# Designing a minibinder for a DUF4177 domain-containing protein

The target was a DUF4177 domain-containing protein from Nocardioidaceae.

Target sequence: MSAKRFYEYARLWVPLYDAAALTVTRPVYLIEAADGFEGITAEKNTTLMSLFNEMGRQGWRIETTPLRVSHPSPEFQLLIDATLDEADHATAPDELAHAVGSSGDPAGTVIEFDVYGMRRRLPG

Starting binder: MEFFRFPDFFFDPENQRDPRAFERKLLEEAGVPEGDERVERMAEELERLIEAYDPDSPERRAAWRRILKLGIRLYIRIIRVKRERRRRR

Every structure and binding outcome described here was predicted by computation, not measured.

## The binder's early loop and its helices

Applied to the starting binder, D8K/W64F yielded a predicted tighter binder. Loop residue K8 still lay against target D35 but lost the aspartate's hydrogen bond to the backbone of target G36. Removing a negative charge beside D35 may have helped, although F64, in helix 4 and without steady target contact, could also have contributed. Binder E2 gained a salt bridge to target R26. Both changes were kept.

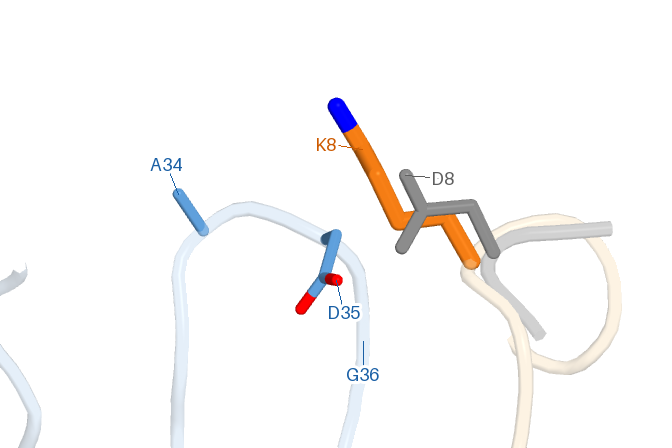
D8K beside target A34, D35 and G36, with the old side chain gray, the new one orange and target residues blue. Here and below, any dashes link polar atoms that lie close in one sampled model; the discussion ignores those that don't recur across predictions.

Against the target, the R73L/R80V form was predicted to perform worse than the best design so far. These helix 4 arginines had held target E86, R73 by a salt bridge and R80 by a hydrogen bond to its backbone. Leucine and valine could supply neither, and a new bridge from binder R77 apparently did not compensate.

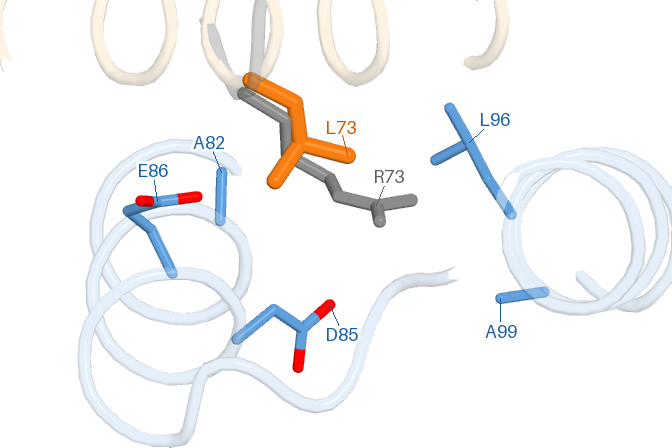
R73L with target A82, D85 and E86.

For K69W/R80Y, the prediction was a probable impairment. In helix 4, W69 still touched target L78 and A82 but gave up the lysine's salt bridge to target D85. Y80 met target A90 instead of bonding to the E86 backbone. The added aromatic surface seemed a poor exchange for polar bonds.

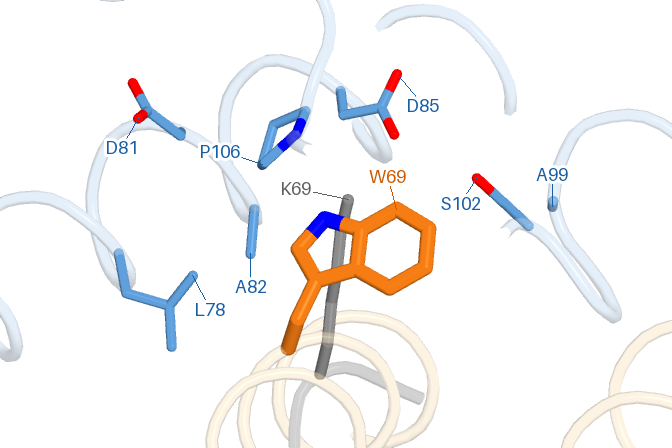
K69W with target L78, D81, A82 and D85.

The R38K/M42L variant, changed in helix 3, was expected to bind less tightly than the best design so far. K38 preserved the salt bridge to target E86 but lost the arginine's hydrogen bond to target H89, while L42 lost the methionine's contact with target L96. Shorter reach at either position could explain the result.

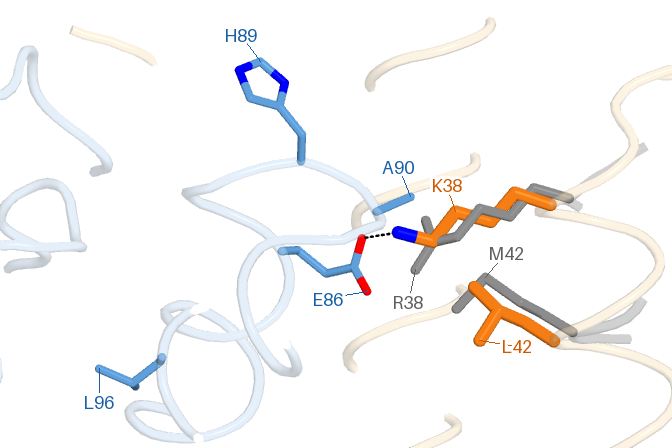
R38K/M42L with target E86, H89, A90 and L96.

## The paired strand and other binder positions

F3Y/F4Y/R80M gave a much looser binder in the model. Binder strand 1 paired with the target's strand through its backbone, and Y4 preserved its bond to target G39. Y3 gained a hydrogen bond to target Q58 but lost contact with target E54 and M55, suggesting that the hydroxyl disturbed the ring's fit. M80 also gave up the bond to the target's E86 backbone.

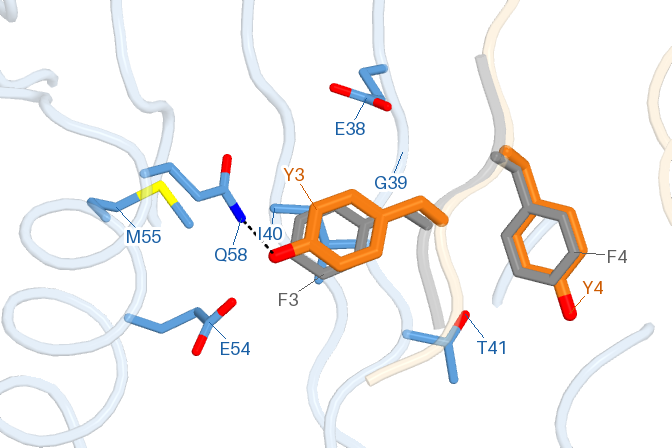
F3Y/F4Y with target E38, G39, I40, M55 and Q58.

The F3R/K8D/K82R form had worse predicted binding than the best design so far. R3 formed a salt bridge with target E38 and a hydrogen bond with Q58, but no longer rested on target I40 or M55. Polar bonds probably could not replace that hydrophobic contact. D8 restored its original bond to target G36, and R82, in helix 4, made no lasting contact.

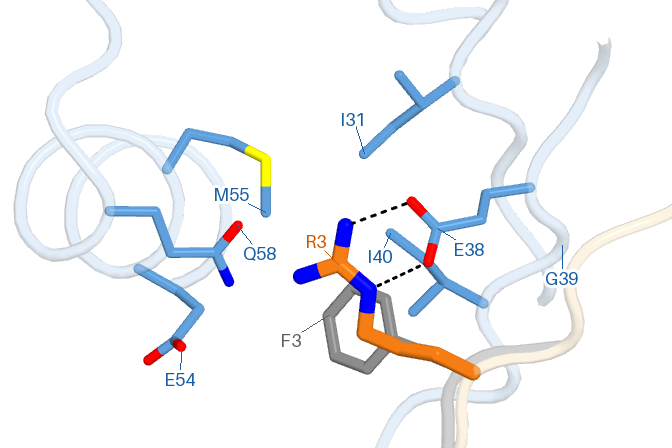
F3R with target E38, I40, M55 and Q58.

E45D/R73K was computed to be a probable wash and was not kept. In helix 3, D45 lost only a glancing contact with target L96. K73 moved its salt bridge from target E86 to D85 while still touching target A82 and E86, so a long, positive side chain appeared able to use either acid.

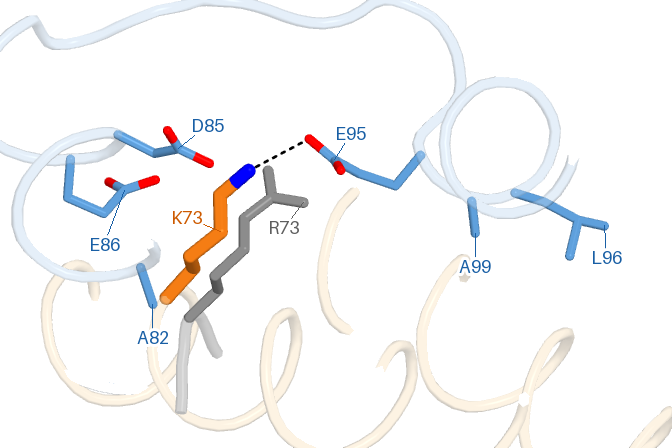
R73K with target A82, D85 and E86.

The F9W/E37A variant was predicted to bind more tightly and became the best design so far. Neither binder position, 9 in the loop or 37 in helix 3, touched the target steadily before or after, so direct contacts did not explain the gain. Elsewhere, K8 gained a hydrogen bond to the backbone of target A34, and binder I72 reached target L78.

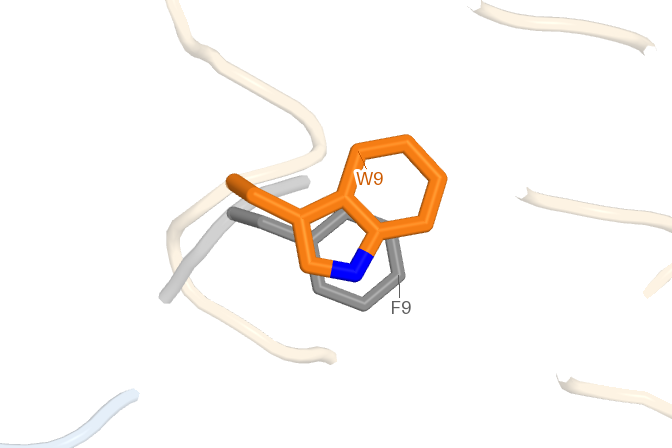
F9W, with no target residue close enough to be drawn.

## Hydrophobic patches and the binder's N terminus

F11W/I76K yielded a far looser predicted binder, with no reliable placement on the target. Loop residue F11 had nestled against target F37, E75 and L79, and I76 in helix 4 against target T83 and E86. A larger ring or a partly buried charge might have disrupted this fit, but the new contacts could not be judged.

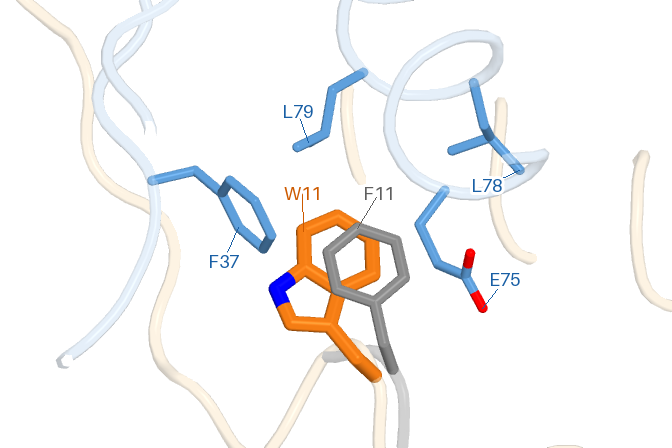
F11W laid onto the earlier design's pose, with target F37, E75, L78 and L79.

In the model, R5K/I72V/R77T performed far worse than the best design so far. K5 in strand 1 kept the salt bridge to target D35, and position 77 in helix 4 remained marginal. V72, also in helix 4, retained target A82 but lost L78 and L79. Shortening this hydrophobic side chain was the most plausible cause, though it was not tested alone.

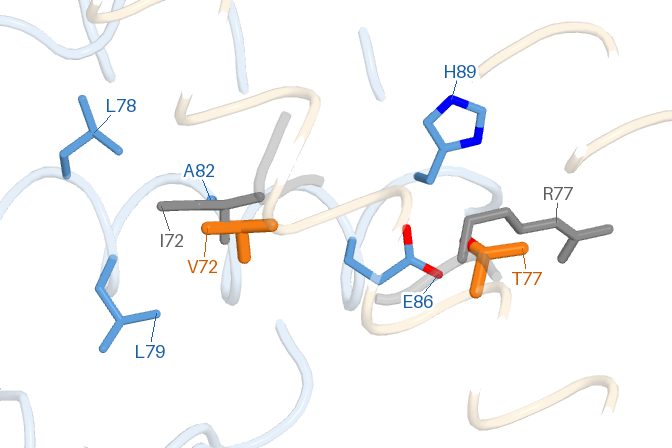
I72V/R77T with target L78, L79, A82 and E86.

For M1Q/E2R/R73N, a large impairment was predicted, and the binding arrangement was uncertain. M1 had covered target I40, A42, L51 and E54, while E2 and R73 had bridged to target R26 and E86, respectively. The changes made the first residue polar, reversed one charge and removed the other, any of which could have mattered.

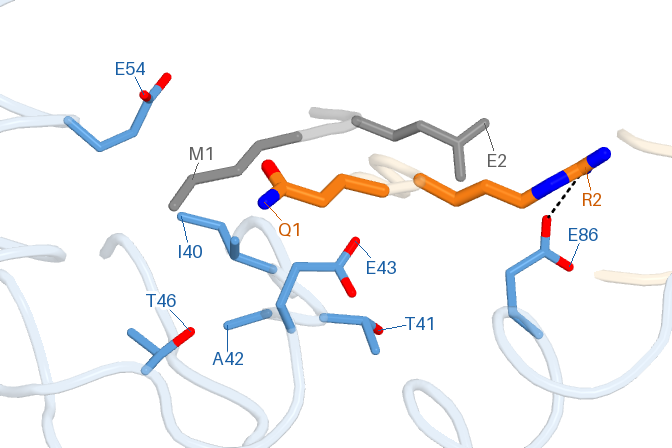
M1Q/E2R with target I40, T41, A42 and E54.

The F11D/R80H variant was expected to bind much less tightly than the best design so far. D11 abandoned target F37 and L79 and placed a negative charge near target E75, probably adding repulsion to the loss of hydrophobic contact. H80 made no steady contact in place of the arginine's bond to the target backbone.

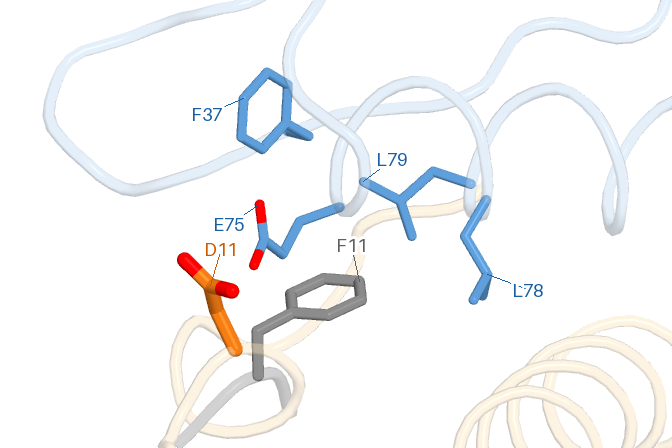
F11D with target F37, E75 and L79.

F3R/R38E/R65L produced a much looser binder by prediction. R3 again bridged to target E38 at the expense of target I40 and M55. The charge reversal at binder position 38 removed its bonds to target E86 and H89. L65, in helix 4, settled more firmly on target L78, apparently too little to offset these losses.

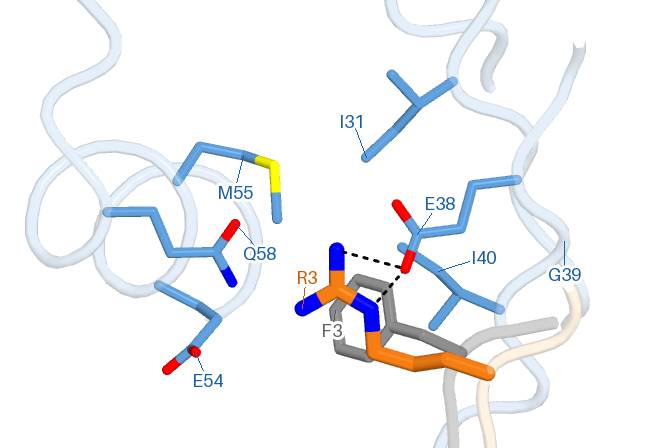
F3R with target E38, I40 and M55.

## The strand and the helical face

The E2R/L68H/R73A form was predicted to perform far worse than the best design so far. R2 kept its backbone bond to target T41 but lost the salt bridge to target R26. H68, in helix 4, offered target L78 a more polar partner, and A73 only grazed target A82 and E86. Binder R80 took up a bridge to E86, yet the broken charge pairs probably cost more.

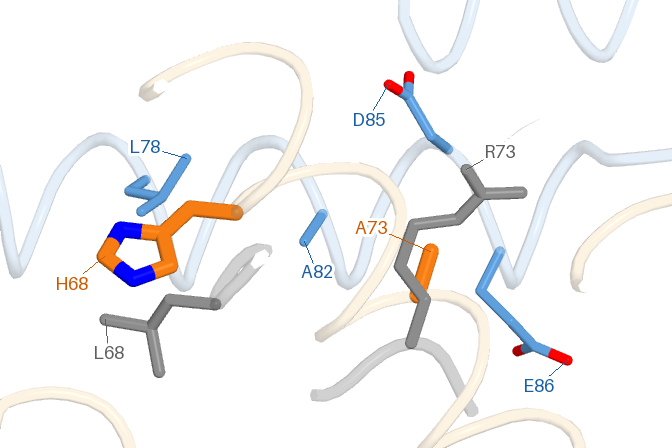
R73A/L68H with target L78, A82, D85 and E86.

F4Y/M42K was a probable impairment in the computed comparison. Y4 again kept its backbone bond to target G39. K42 and binder R77 gained salt bridges to target E86, but binder R38 lost its own, and I72 left target L78. Another positive charge may simply have competed for an acid that already had partners.

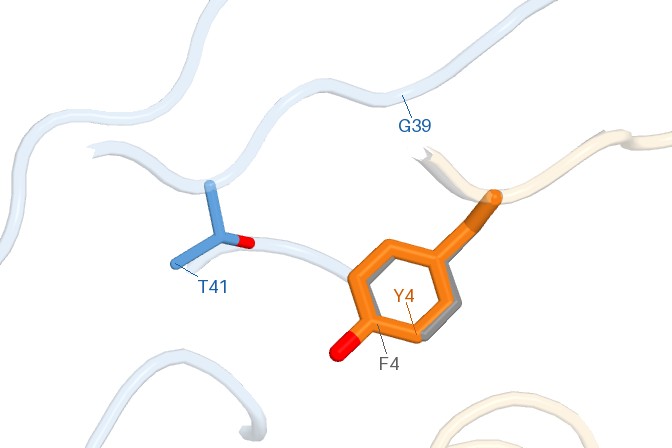
F4Y with target G39 and T41.

The E23L/K69H/R77A variant was predicted to bind more tightly, and all three changes were carried forward. H69 replaced the salt bridge to target D85 with a hydrogen bond and close contact, while retaining target L78, D81 and A82. A compact polar ring may have suited this mixed surface better than tryptophan had. L23 in helix 2 had no steady target contact and A77 almost none, but their contributions could not be separated from that of H69. Binder R80 also gained a bond to the backbone of target A87.

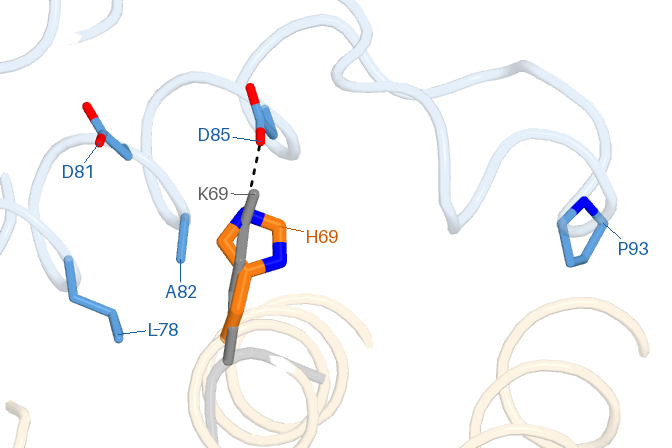
K69H with target L78, D81, A82 and D85.

L27Y/E44A yielded a binder predicted to be equivalent to the best design so far, and was set aside. These positions, in binder helices 2 and 3, made no persistent target contact in either form, consistent with the neutral result.

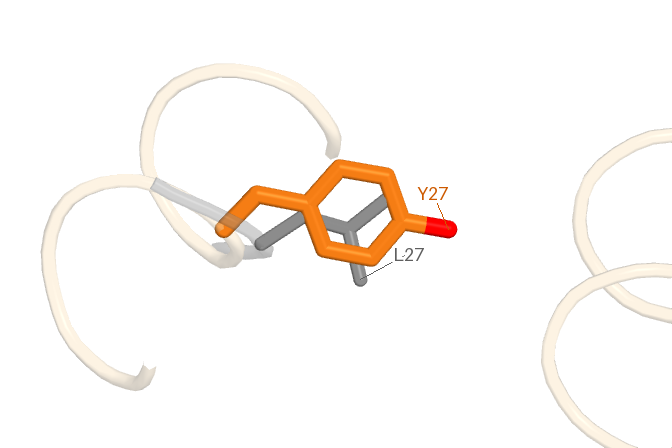
L27Y, with no target residue close enough to be drawn.

The F3Y/R73M form had far worse predicted binding than the best design so far. Y3 hydrogen-bonded to target E54 and Q58 but again lost target M55. M73 kept its neighbors and reached target L96, but could not form the salt bridge to target E86. Binder R80 took over that bridge and lost its bonds to the target backbone. Once more, new contacts seemed not to repay those lost.

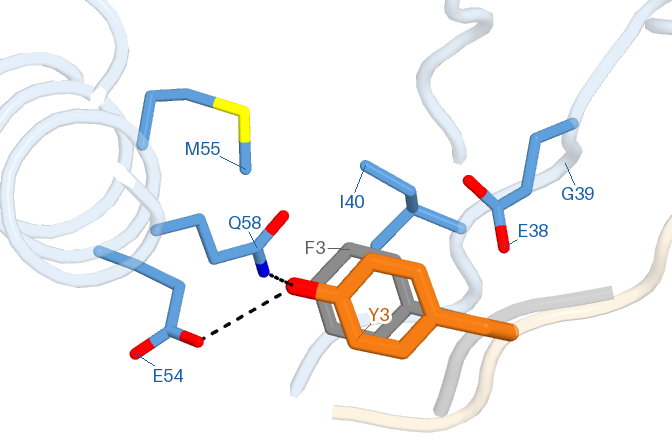
F3Y with target E38, I40, E54, M55 and Q58.

## What the target wants from a binder

The best design overall carried D8K/F9W/E23L/E37A/W64F/K69H/R77A. It had a confidently modelled interface and was predicted to bind far better than the starting binder.

Final binder: MEFFRFPKWFFDPENQRDPRAFLRKLLEEAGVPEGDARVERMAEELERLIEAYDPDSPERRAAFRRILHLGIRLYIAIIRVKRERRRRR

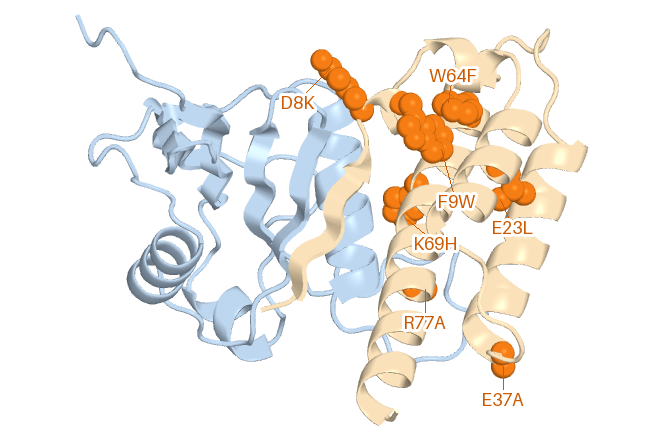
The final complex, with the target pale blue, the binder pale orange and side chains that differ from the start as orange spheres.

Because changes came in groups, individual preferences remained inferences. The predictions favored a binder strand paired through E2, F4 and F6 with target T41, G39 and F37, flanked by well-fitted hydrophobic side chains. Binder M1 covered target I40 and L51, F3 covered I40 and M55, F6 and F11 covered F37 and L79, and L68, I72 and I76 lined the target helix from L78 to E86.

Around these patches, the predictions favored complementary polar groups: glutamate at binder position 2 for target R26, positive residues at 5 and 8 near target D35, and histidine at 69 beside target D85. Arginine at 38 and a long, positive residue at 73 served the acidic patch of target D85 and E86. Arginine at 80 bonded to the target backbone, and every design replacing it fared worse despite its closeness to the like-charged target R26.

The patterns to avoid, by these predictions, were tyrosine or arginine at binder position 3, a bulkier or acidic residue at 11, a smaller one at 72, an uncharged one at 73, and reversed charges at 2 or 38. Extra polar bonds did not appear to make up for lost hydrophobic fit.